A glutamate on an exposed helix is the most distinctive residue of this site, engaged through its charge, its backbone and its packing surface. The target is 2-amino-4-hydroxy-6-hydroxymethyldihydropteridine pyrophosphokinase from Bacteroidota, and the binder is a nanobody. All structures and binding effects here come from computed models of the complex, not from measurement.

Target sequence: MHTVYIALGSNLGNRRGVMREALIQLSERVGEVVKASSLHETEPWGFNSPNMFLNACVKVITTMSPRRVLEVTQQIERDLGRLNKSENGLYEDRIIDIDILLYDDLTIDEPDLKIPHPDMYKRDFVMKPLSEIM

Starting nanobody: QVQLQESGGGLVQAGGSLRLSCAASGTNHIIYRWGWYRQAPGKEREFVAAIYSSGRTNYADSVKGRFTISRDNAKNTVYLQMNSLKPEDTAVYYCAVSAVYLDTLLVYKYWGQGTQVTVSS

Structure prediction before any mutation:
């Protein structure tokens, strides 16, 4: 059994709904979600945007390898980012980011997989929710 | 809060069948995982079966092919159909659910009080 910390972020559409669905998908496809932080709302910094971000972190217990977790979380992003063909010709894409922060005490430095996540310690929108569940 | 009520336990002869039910009640939650667990006297509680929001199921090896988990969303109820019962299946069976609050990401696992299943030889 392995402990994985995962960051969730959304700034478009039904942000609360897509964050909740991401948690449910993680629970089914990656492993048991044992803790989740509160939701943190932040304004975009350094540029004008009408889209506020929602951010949270989750703690997941898994049997999957780091590479497998990455593959599955990327698939969840794709599935949720391509929400629903409209039966009446309307499409609504929902933006969701799912990032692996930590995997046990491992350090991984591969071109497409870096653990600890390289920027997590500089990001208040990651570190604040993460501190609630560590 | 989610409240769980198991039913359907009892005494049955080896080779027989039982169907367990677990009705969930409560508000402000979405249940995304339903599970059955069992605990025989002097043993640790063990996983039996689970069903997810997607309809995907998972079973312990000891019950595959004999037990079937299903649910009825309209009744907010999960079932465990137990066929070809063996004396080794004798245990208290517990329903458990994983739920998330509607307005937050708070998660919690809820347990029922358990129902006794006894399989005589």
């Amino acid at each position: 059994m392995h402990t994985v910390y995962i960051a969730l972020g959304s700034n478009l559409g039904n942000r609360r709904g897509v964050m909740r669905e991401a948690l449910i998908q993680l629970s089914e496809r990656v492993g048991e979600v044992v803790k989740a932080s509160s939701l943190h709302e932040t304004e975009p910094w350094g540029f004008n945007s009408p889209n506020m971000f929602l951010n949270a972190c989750v703690k997941v217990i898994t049997t999957m390898s780091p590479r497998r977790v990455l593959e599955v979380t990327q698939q969840i992003e794709r599935d949720l980012g391509r929400l629903n063909k409209s039966e009446n010709g309307l499409y609504e894409d929902r933006i969701i980011d799912i990032d692996i922060l930590l995997y046990d005490d491992l350090t991984i430095d591969e071109p497409d997989l870096k653990i600890p996540h390289p920027d997590m310690y500089k990001r208040d929108f990651v570190m604040k929710p993460l501190s609630e569940i560590m | 809060q989610v409240q769980l009520q198991e039913s359907g336990g009892g005494l049955v002869q080896a080779g027989g069948s039982l169907r367990l039910s677990c009705a969930a009640s409560g508000t402000n939650h979405i249940i995304y995982r339903w599970g059955w667990y069992r605990q025989a006297p002097g043993k640790e509680r063990e996983f039996v079966a689970a069903i997810y929001s997607s309809g995907r199921t998972n079973y312990a090896d000891s019950v595959k092919g004999r037990f079937t988990i299903s649910r009825d969303n309209a009744k907010n109820t999960v079932y465990l159909q137990m066929n070809s019962l063996k004396p080794e299946d004798t245990a208290v069976y517990y329903c458990a659910v994983s739920a998330v609050y509607l307005d937050t990401l708070l998660v919690y696992k809820y347990w029922g009080q358990g129902t006794q299943v006894t399989v005589s030889s």

Numbering runs sequentially along each chain, without an antibody scheme, and mutations are always in the binder. The glutamate, target E28, faces Y52, S54 and R56 of the binder's CDR2 loop. CDR1 lies against the same helix, at target R20, L23, I24 and S27. CDR3 reaches from target R16 and R20 across to the neighboring strand.

## Mutant 1

What does Y52→I in CDR2 do to the starting design?

Result: Predicted affinity is far lower. Binder Y52 rests against target E28, and with isoleucine the complex cannot be modelled reliably. A short, branched side chain probably cannot replace the ring's broad face.

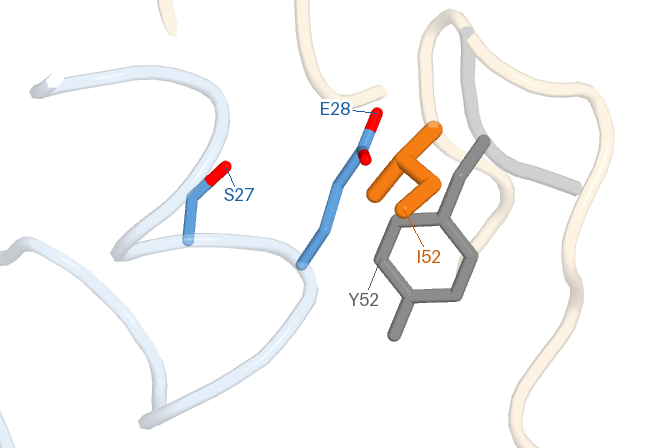
Y52→I near target S27 and E28, with the old side chain gray, the new one orange and target residues blue. Dashes in these pictures mark polar contacts in a single prediction; the text follows the consensus of the predictions, so the two can differ.

## Mutant 2

How do R56→K in CDR2 and V107→L in CDR3 fare together?

Result: They lower predicted affinity. Binder K56 still lies against target E28 and hydrogen-bonds to its backbone, but loses arginine's salt bridge. Binder L107 keeps target L23, V33 and K35 and adds A36. Either the missing charge pair or leucine's extra bulk could be responsible.

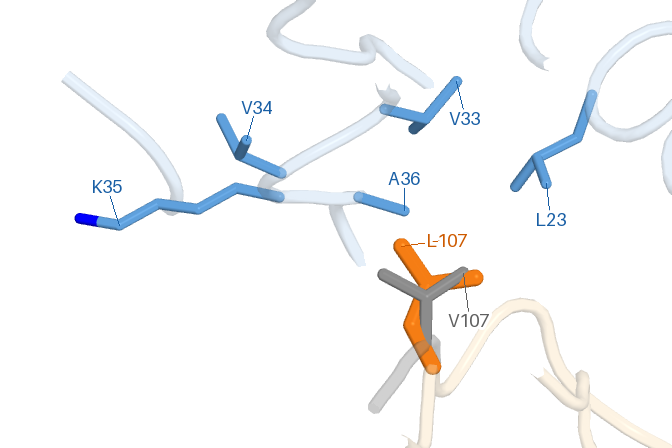
V107→L among target L23, V33, K35 and A36.

## Mutant 3

What follows from Y52→S with V100→P in CDR3?

Result: Predicted affinity drops steeply, and no dependable binding mode emerges. Serine removes the ring that meets target E28. Proline replaces a valine touching target R20 and may constrain the loop, so either mutation could do the damage.

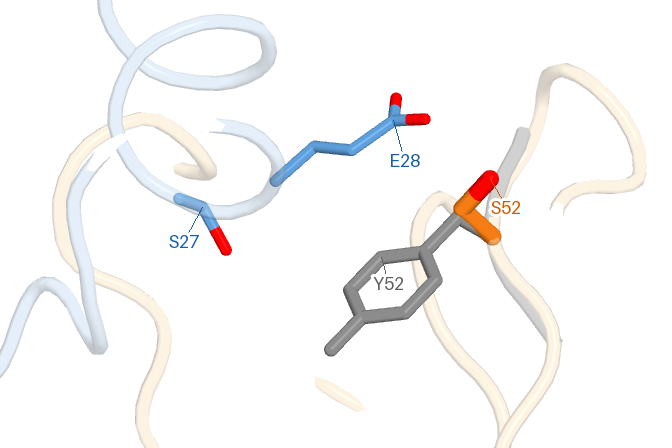
Y52→S, laid onto the earlier design's pose, beside target S27 and E28.

## Mutant 4

Does reversing a CDR3 charge with K109→D matter?

Result: Yes, predicted affinity is much lower, and the binder's placement becomes uncertain. Binder K109 only grazes target E32, but charges act at a distance. Aspartate plausibly turns attraction into repulsion.

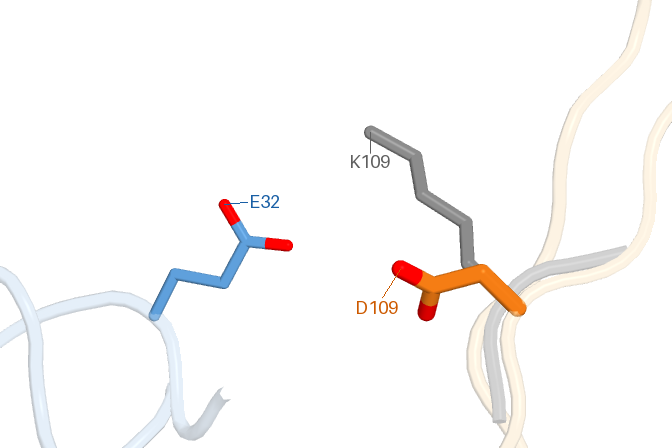
K109→D beside target E32.

## Mutant 5

What happens when Y52→L accompanies V100→A and Y101→S in CDR3?

Result: The mutant has far lower predicted affinity and no trustworthy bound structure. It gives up the ring against target E28 and shrinks binder V100 and Y101, which respectively press on and skim target R20. Lost packing is a likely cause, though the contributions cannot be separated.

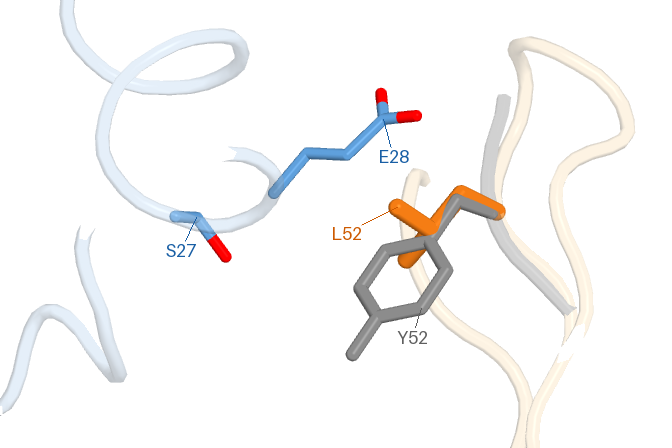
Y52→L, overlaid on the earlier pose, near target S27 and E28.

## Mutant 6

What is the effect of Y32→M in CDR1 with S54→Y and R56→H in CDR2?

Result: Predicted affinity falls sharply, and the new contacts cannot be read with confidence. Beforehand, binder Y32 covers target L23, I24 and S27, while binder S54 and R56 hydrogen-bond to target E28. Methionine lacks the flat ring, tyrosine may crowd serine's spot, and mostly neutral histidine is a poor salt-bridge partner.

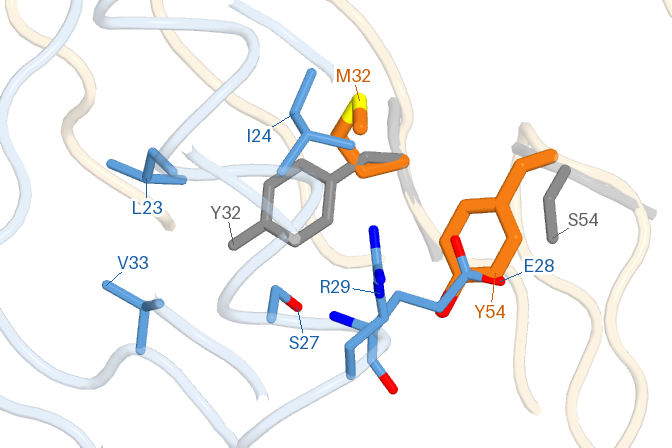
Y32→M and S54→Y, superposed on the earlier pose, with target L23, I24, S27 and E28.

## Mutant 7

How does the design respond to Y32→V plus S53→I in CDR2?

Result: Much lower predicted affinity follows, with no reliable docking. Valine is probably too short to span target L23, I24 and S27 as tyrosine does. Binder S53 only brushes target I24, and isoleucine's own effect there is unknown.

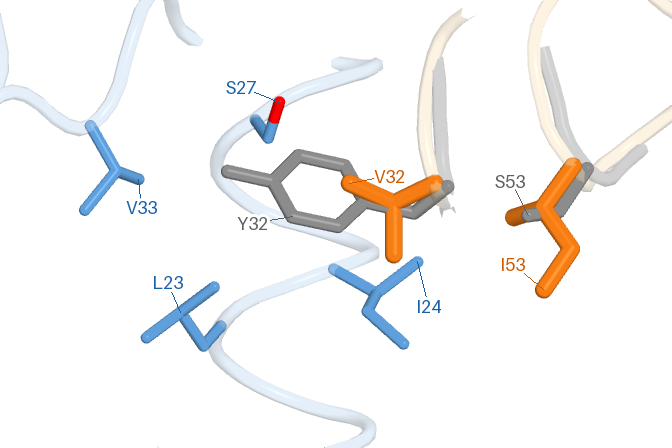
Y32→V and S53→I, placed on the earlier pose, near target L23, I24 and S27.

## Mutant 8

What do S54→E and V107→Q do?

Result: They leave predicted affinity far lower and the complex poorly defined. Binder S54 hydrogen-bonds to target E28, which a glutamate would likely repel. Binder V107 nestles against target L23, V33 and K35, a largely nonpolar surface that may suit glutamine's amide poorly.

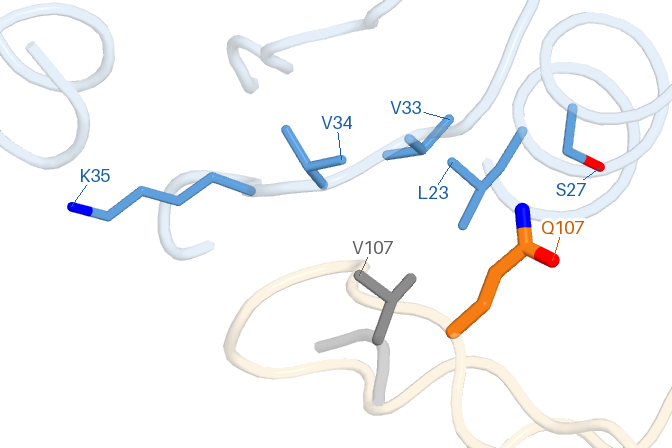
V107→Q among target L23, V33 and K35.

## Mutant 9

What comes of L106→G and K109→L, both in CDR3?

Result: Predicted affinity is greatly reduced, and no convincing arrangement is found. Binder L106 and K109 make only glancing contact with target A36 and E32, respectively, so packing explains little. Glycine may loosen the loop, and losing the positive charge may matter, as K109→D also suggests.

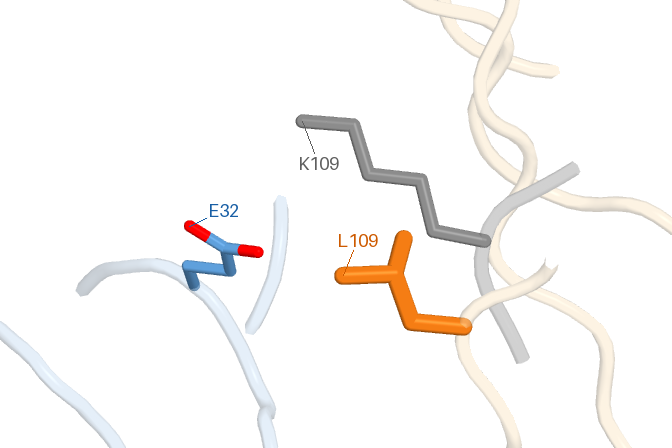
K109→L beside target E32.

## Mutant 10

Does R33→K in CDR1 change anything?

Result: Predicted affinity is higher. Neither side chain holds a steady contact with the target in this comparison, so the contacts do not explain the gain. This becomes the best design so far, and K33 is carried forward.

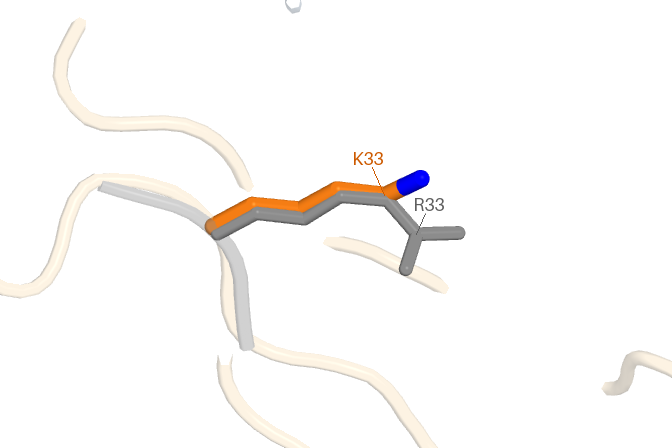
R33→K, with no target residue close enough to draw.

## Mutant 11

With binder K33 in place, how do Y52→L and the CDR3 mutation L102→E fare?

Result: The pair gives far lower predicted affinity. Binder L52 still touches target E28, and binder E102 keeps the backbone hydrogen bond to target R20. Elsewhere, binder R56 loses its salt bridge to target E28 and binder V107 leaves target V33, suggesting a shift in how the nanobody sits.

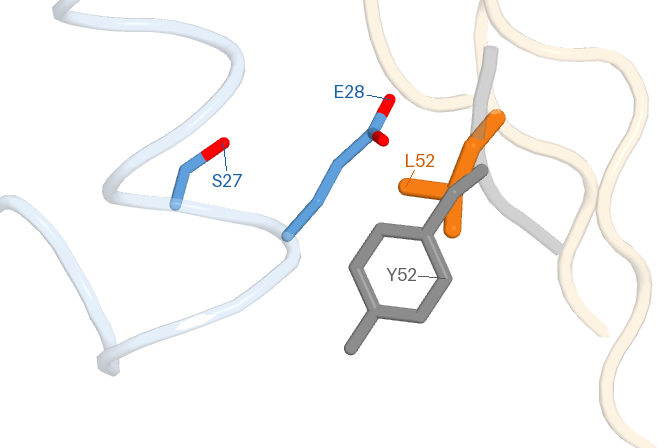
Y52→L next to target S27 and E28.

## Mutant 12

What does L102→E do alone?

Result: Predicted affinity is essentially unchanged, and the mutation is not kept. The hydrogen bond to target R20 uses the binder's backbone, which leucine and glutamate supply equally. This points to Y52→L as the source of the previous loss.

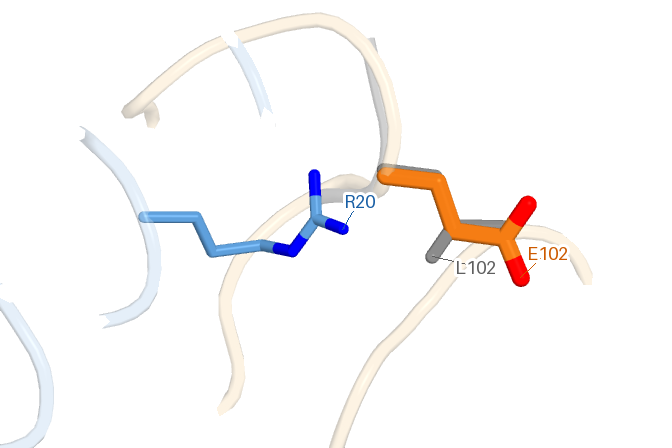
L102→E beside target R20.

## Mutant 13

What about Y52→F, Y101→S and L102→E together?

Result: Predicted affinity rises, and all three enter the best design so far. Binder F52 stays against target E28, suggesting that the ring matters more than tyrosine's hydroxyl. Binder S101 still only skims target R20, and binder E102 retains its backbone bond to it. Binder R56 loses its salt bridge here, so the contacts do not account for the gain, and no single mutation can be credited.

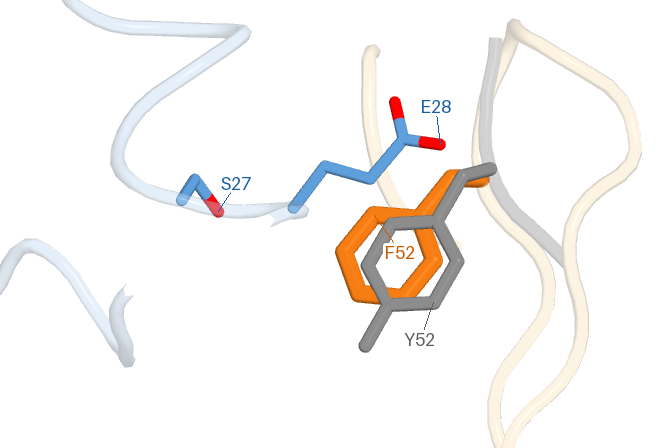
Y52→F near target S27 and E28.

## Mutant 14

How does F52→L combine with S98→R in CDR3?

Result: Predicted affinity ends up much lower. Binder position 98, previously without a lasting contact, gains a salt bridge to target E32, but binder K109 loses its own bridge to that residue. At target E28, binder L52 stays in contact and S54 gains a backbone hydrogen bond, while R56 no longer packs against it. The loss fits the other mutants lacking a ring at 52, though R98 may contribute.

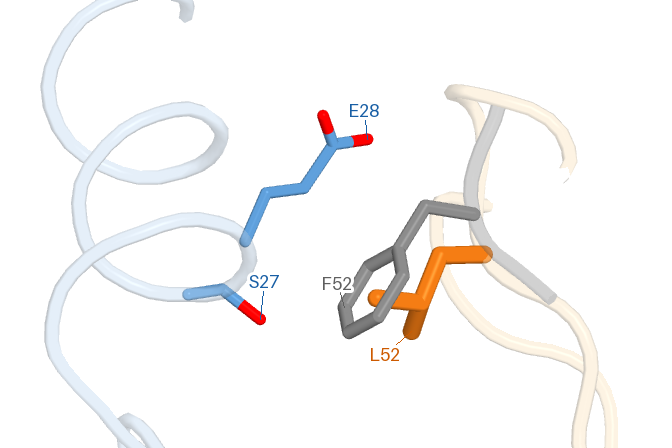
F52→L beside target S27 and E28.

## Mutant 15

What happens with Y32→F and K33→R in CDR1, plus T104→R in CDR3?

Result: This combination has lower predicted affinity. Binder F32 preserves the packing against target L23, I24 and S27. Binder R33 grazes target S27 but drops lysine's faint contact with target E32. Binder position 104 trades a light touch on target L39 for S37 and S38, and binder V107 loses target K35. Undoing the favorable R33→K may explain part of the decline.

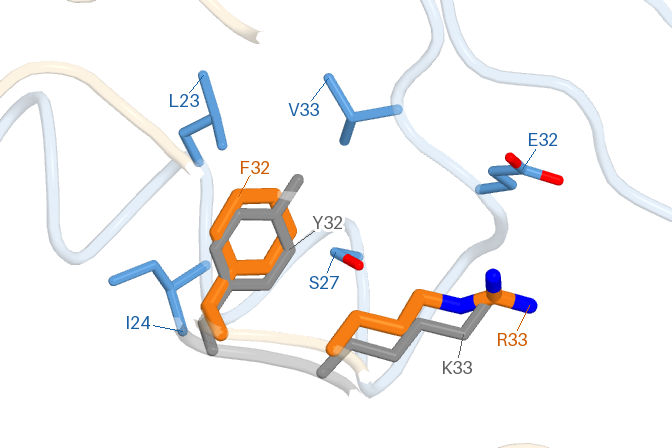
Y32→F and K33→R with target L23, I24, S27 and E32.

## Mutant 16

What is the effect of S53→L in CDR2 with L106→E in CDR3?

Result: Higher predicted affinity makes this the best design so far, with both mutations kept. Binder L53 now sits against target I24, which serine hardly reaches, while binder E106 gives up a marginal contact with target A36. The added hydrophobic packing is a plausible cause, but neither mutation is tested alone.

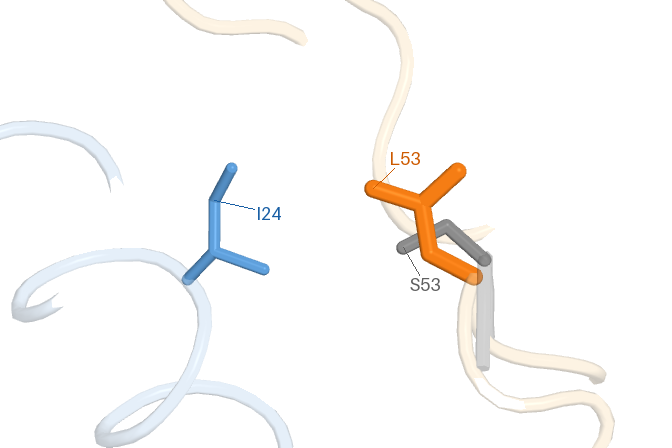
S53→L next to target I24.

## Mutant 17

What do Y32→E, R56→K and S101→Q do together?

Result: Predicted affinity plunges, and the binder cannot be placed with confidence. The first mutation puts a charge where a ring covers target L23 and I24, which is probably costly. Lysine may also forfeit the salt bridge to target E28, as in mutant 2. Binder S101 has little contact with target R20 to lose.

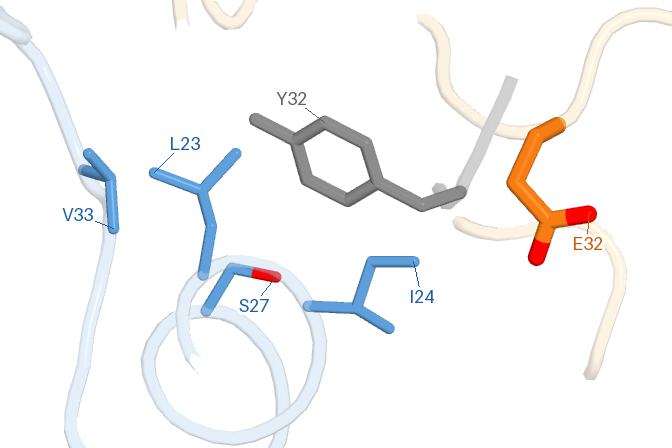
Y32→E near target L23, I24 and S27.

## Mutant 18

How do L53→V and the CDR3 mutation L105→H fare?

Result: Predicted affinity is lower. The shorter binder V53 no longer holds target I24. Binder H105 keeps target L39 and hydrogen-bonds to the backbone of S37, but abandons leucine's contacts with M19, R20 and L23. Binder E102 moves its backbone bond from target R20 to R16, and binder V107 picks up target V33 and A36. These additions apparently fail to repay the lost packing along the helix.

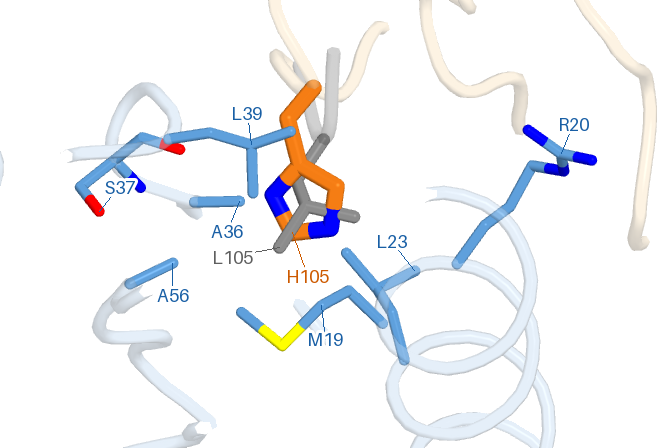
L105→H among target M19, R20, L23, S37 and L39.

## What this target wants

The overall best is mutant 16, carrying R33→K, Y52→F, S53→L, Y101→S, L102→E and L106→E. Its predicted affinity is far higher than the starting design's, and its interface is modelled confidently.

Final nanobody: QVQLQESGGGLVQAGGSLRLSCAASGTNHIIYKWGWYRQAPGKEREFVAAIFLSGRTNYADSVKGRFTISRDNAKNTVYLQMNSLKPEDTAVYYCAVSAVSEDTLEVYKYWGQGTQVTVSS

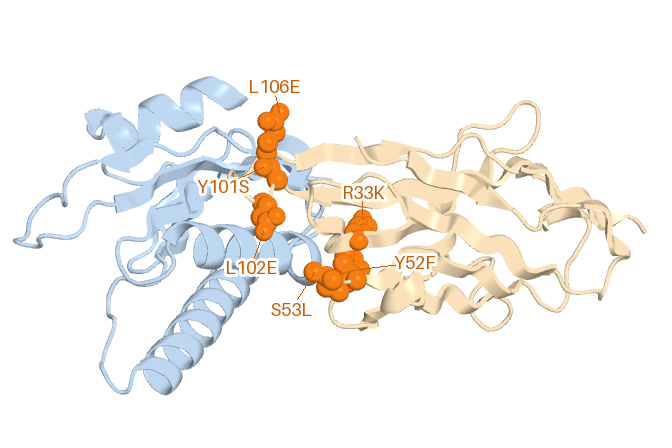
The final complex, with the target pale blue, the binder pale orange and side chains that differ from the start as orange spheres.

Around target E28, the predictions favor an aromatic ring at binder position 52, either tyrosine or phenylalanine. The best design also keeps a small hydrogen-bonding S54 and a salt-bridging R56, although neither is tested alone.

Along the helix and strand, they favor nonpolar cover. Binder Y32 spans target L23, I24 and S27, and binder L53 reaches target I24. Binder I30 and V100 lie against target R20, binder L105 fills the patch at target M19, R20, L23 and L39, and binder V107 meets target L23 and K35. Support for these choices comes from the modelled contacts and from combined mutations.

Binder positions 102 and 103 hold target R20 and R16 through backbone hydrogen bonds, and 102 accepts leucine or glutamate. Lysine is favored at binder 33 and 109 despite limited direct contact.

The predictions argue most clearly against an aliphatic side chain at binder 52 or an acid at 109. More tentatively, they disfavor losing the ring at 32, placing bulk or negative charge at 54, and putting polar side chains at 105 or 107.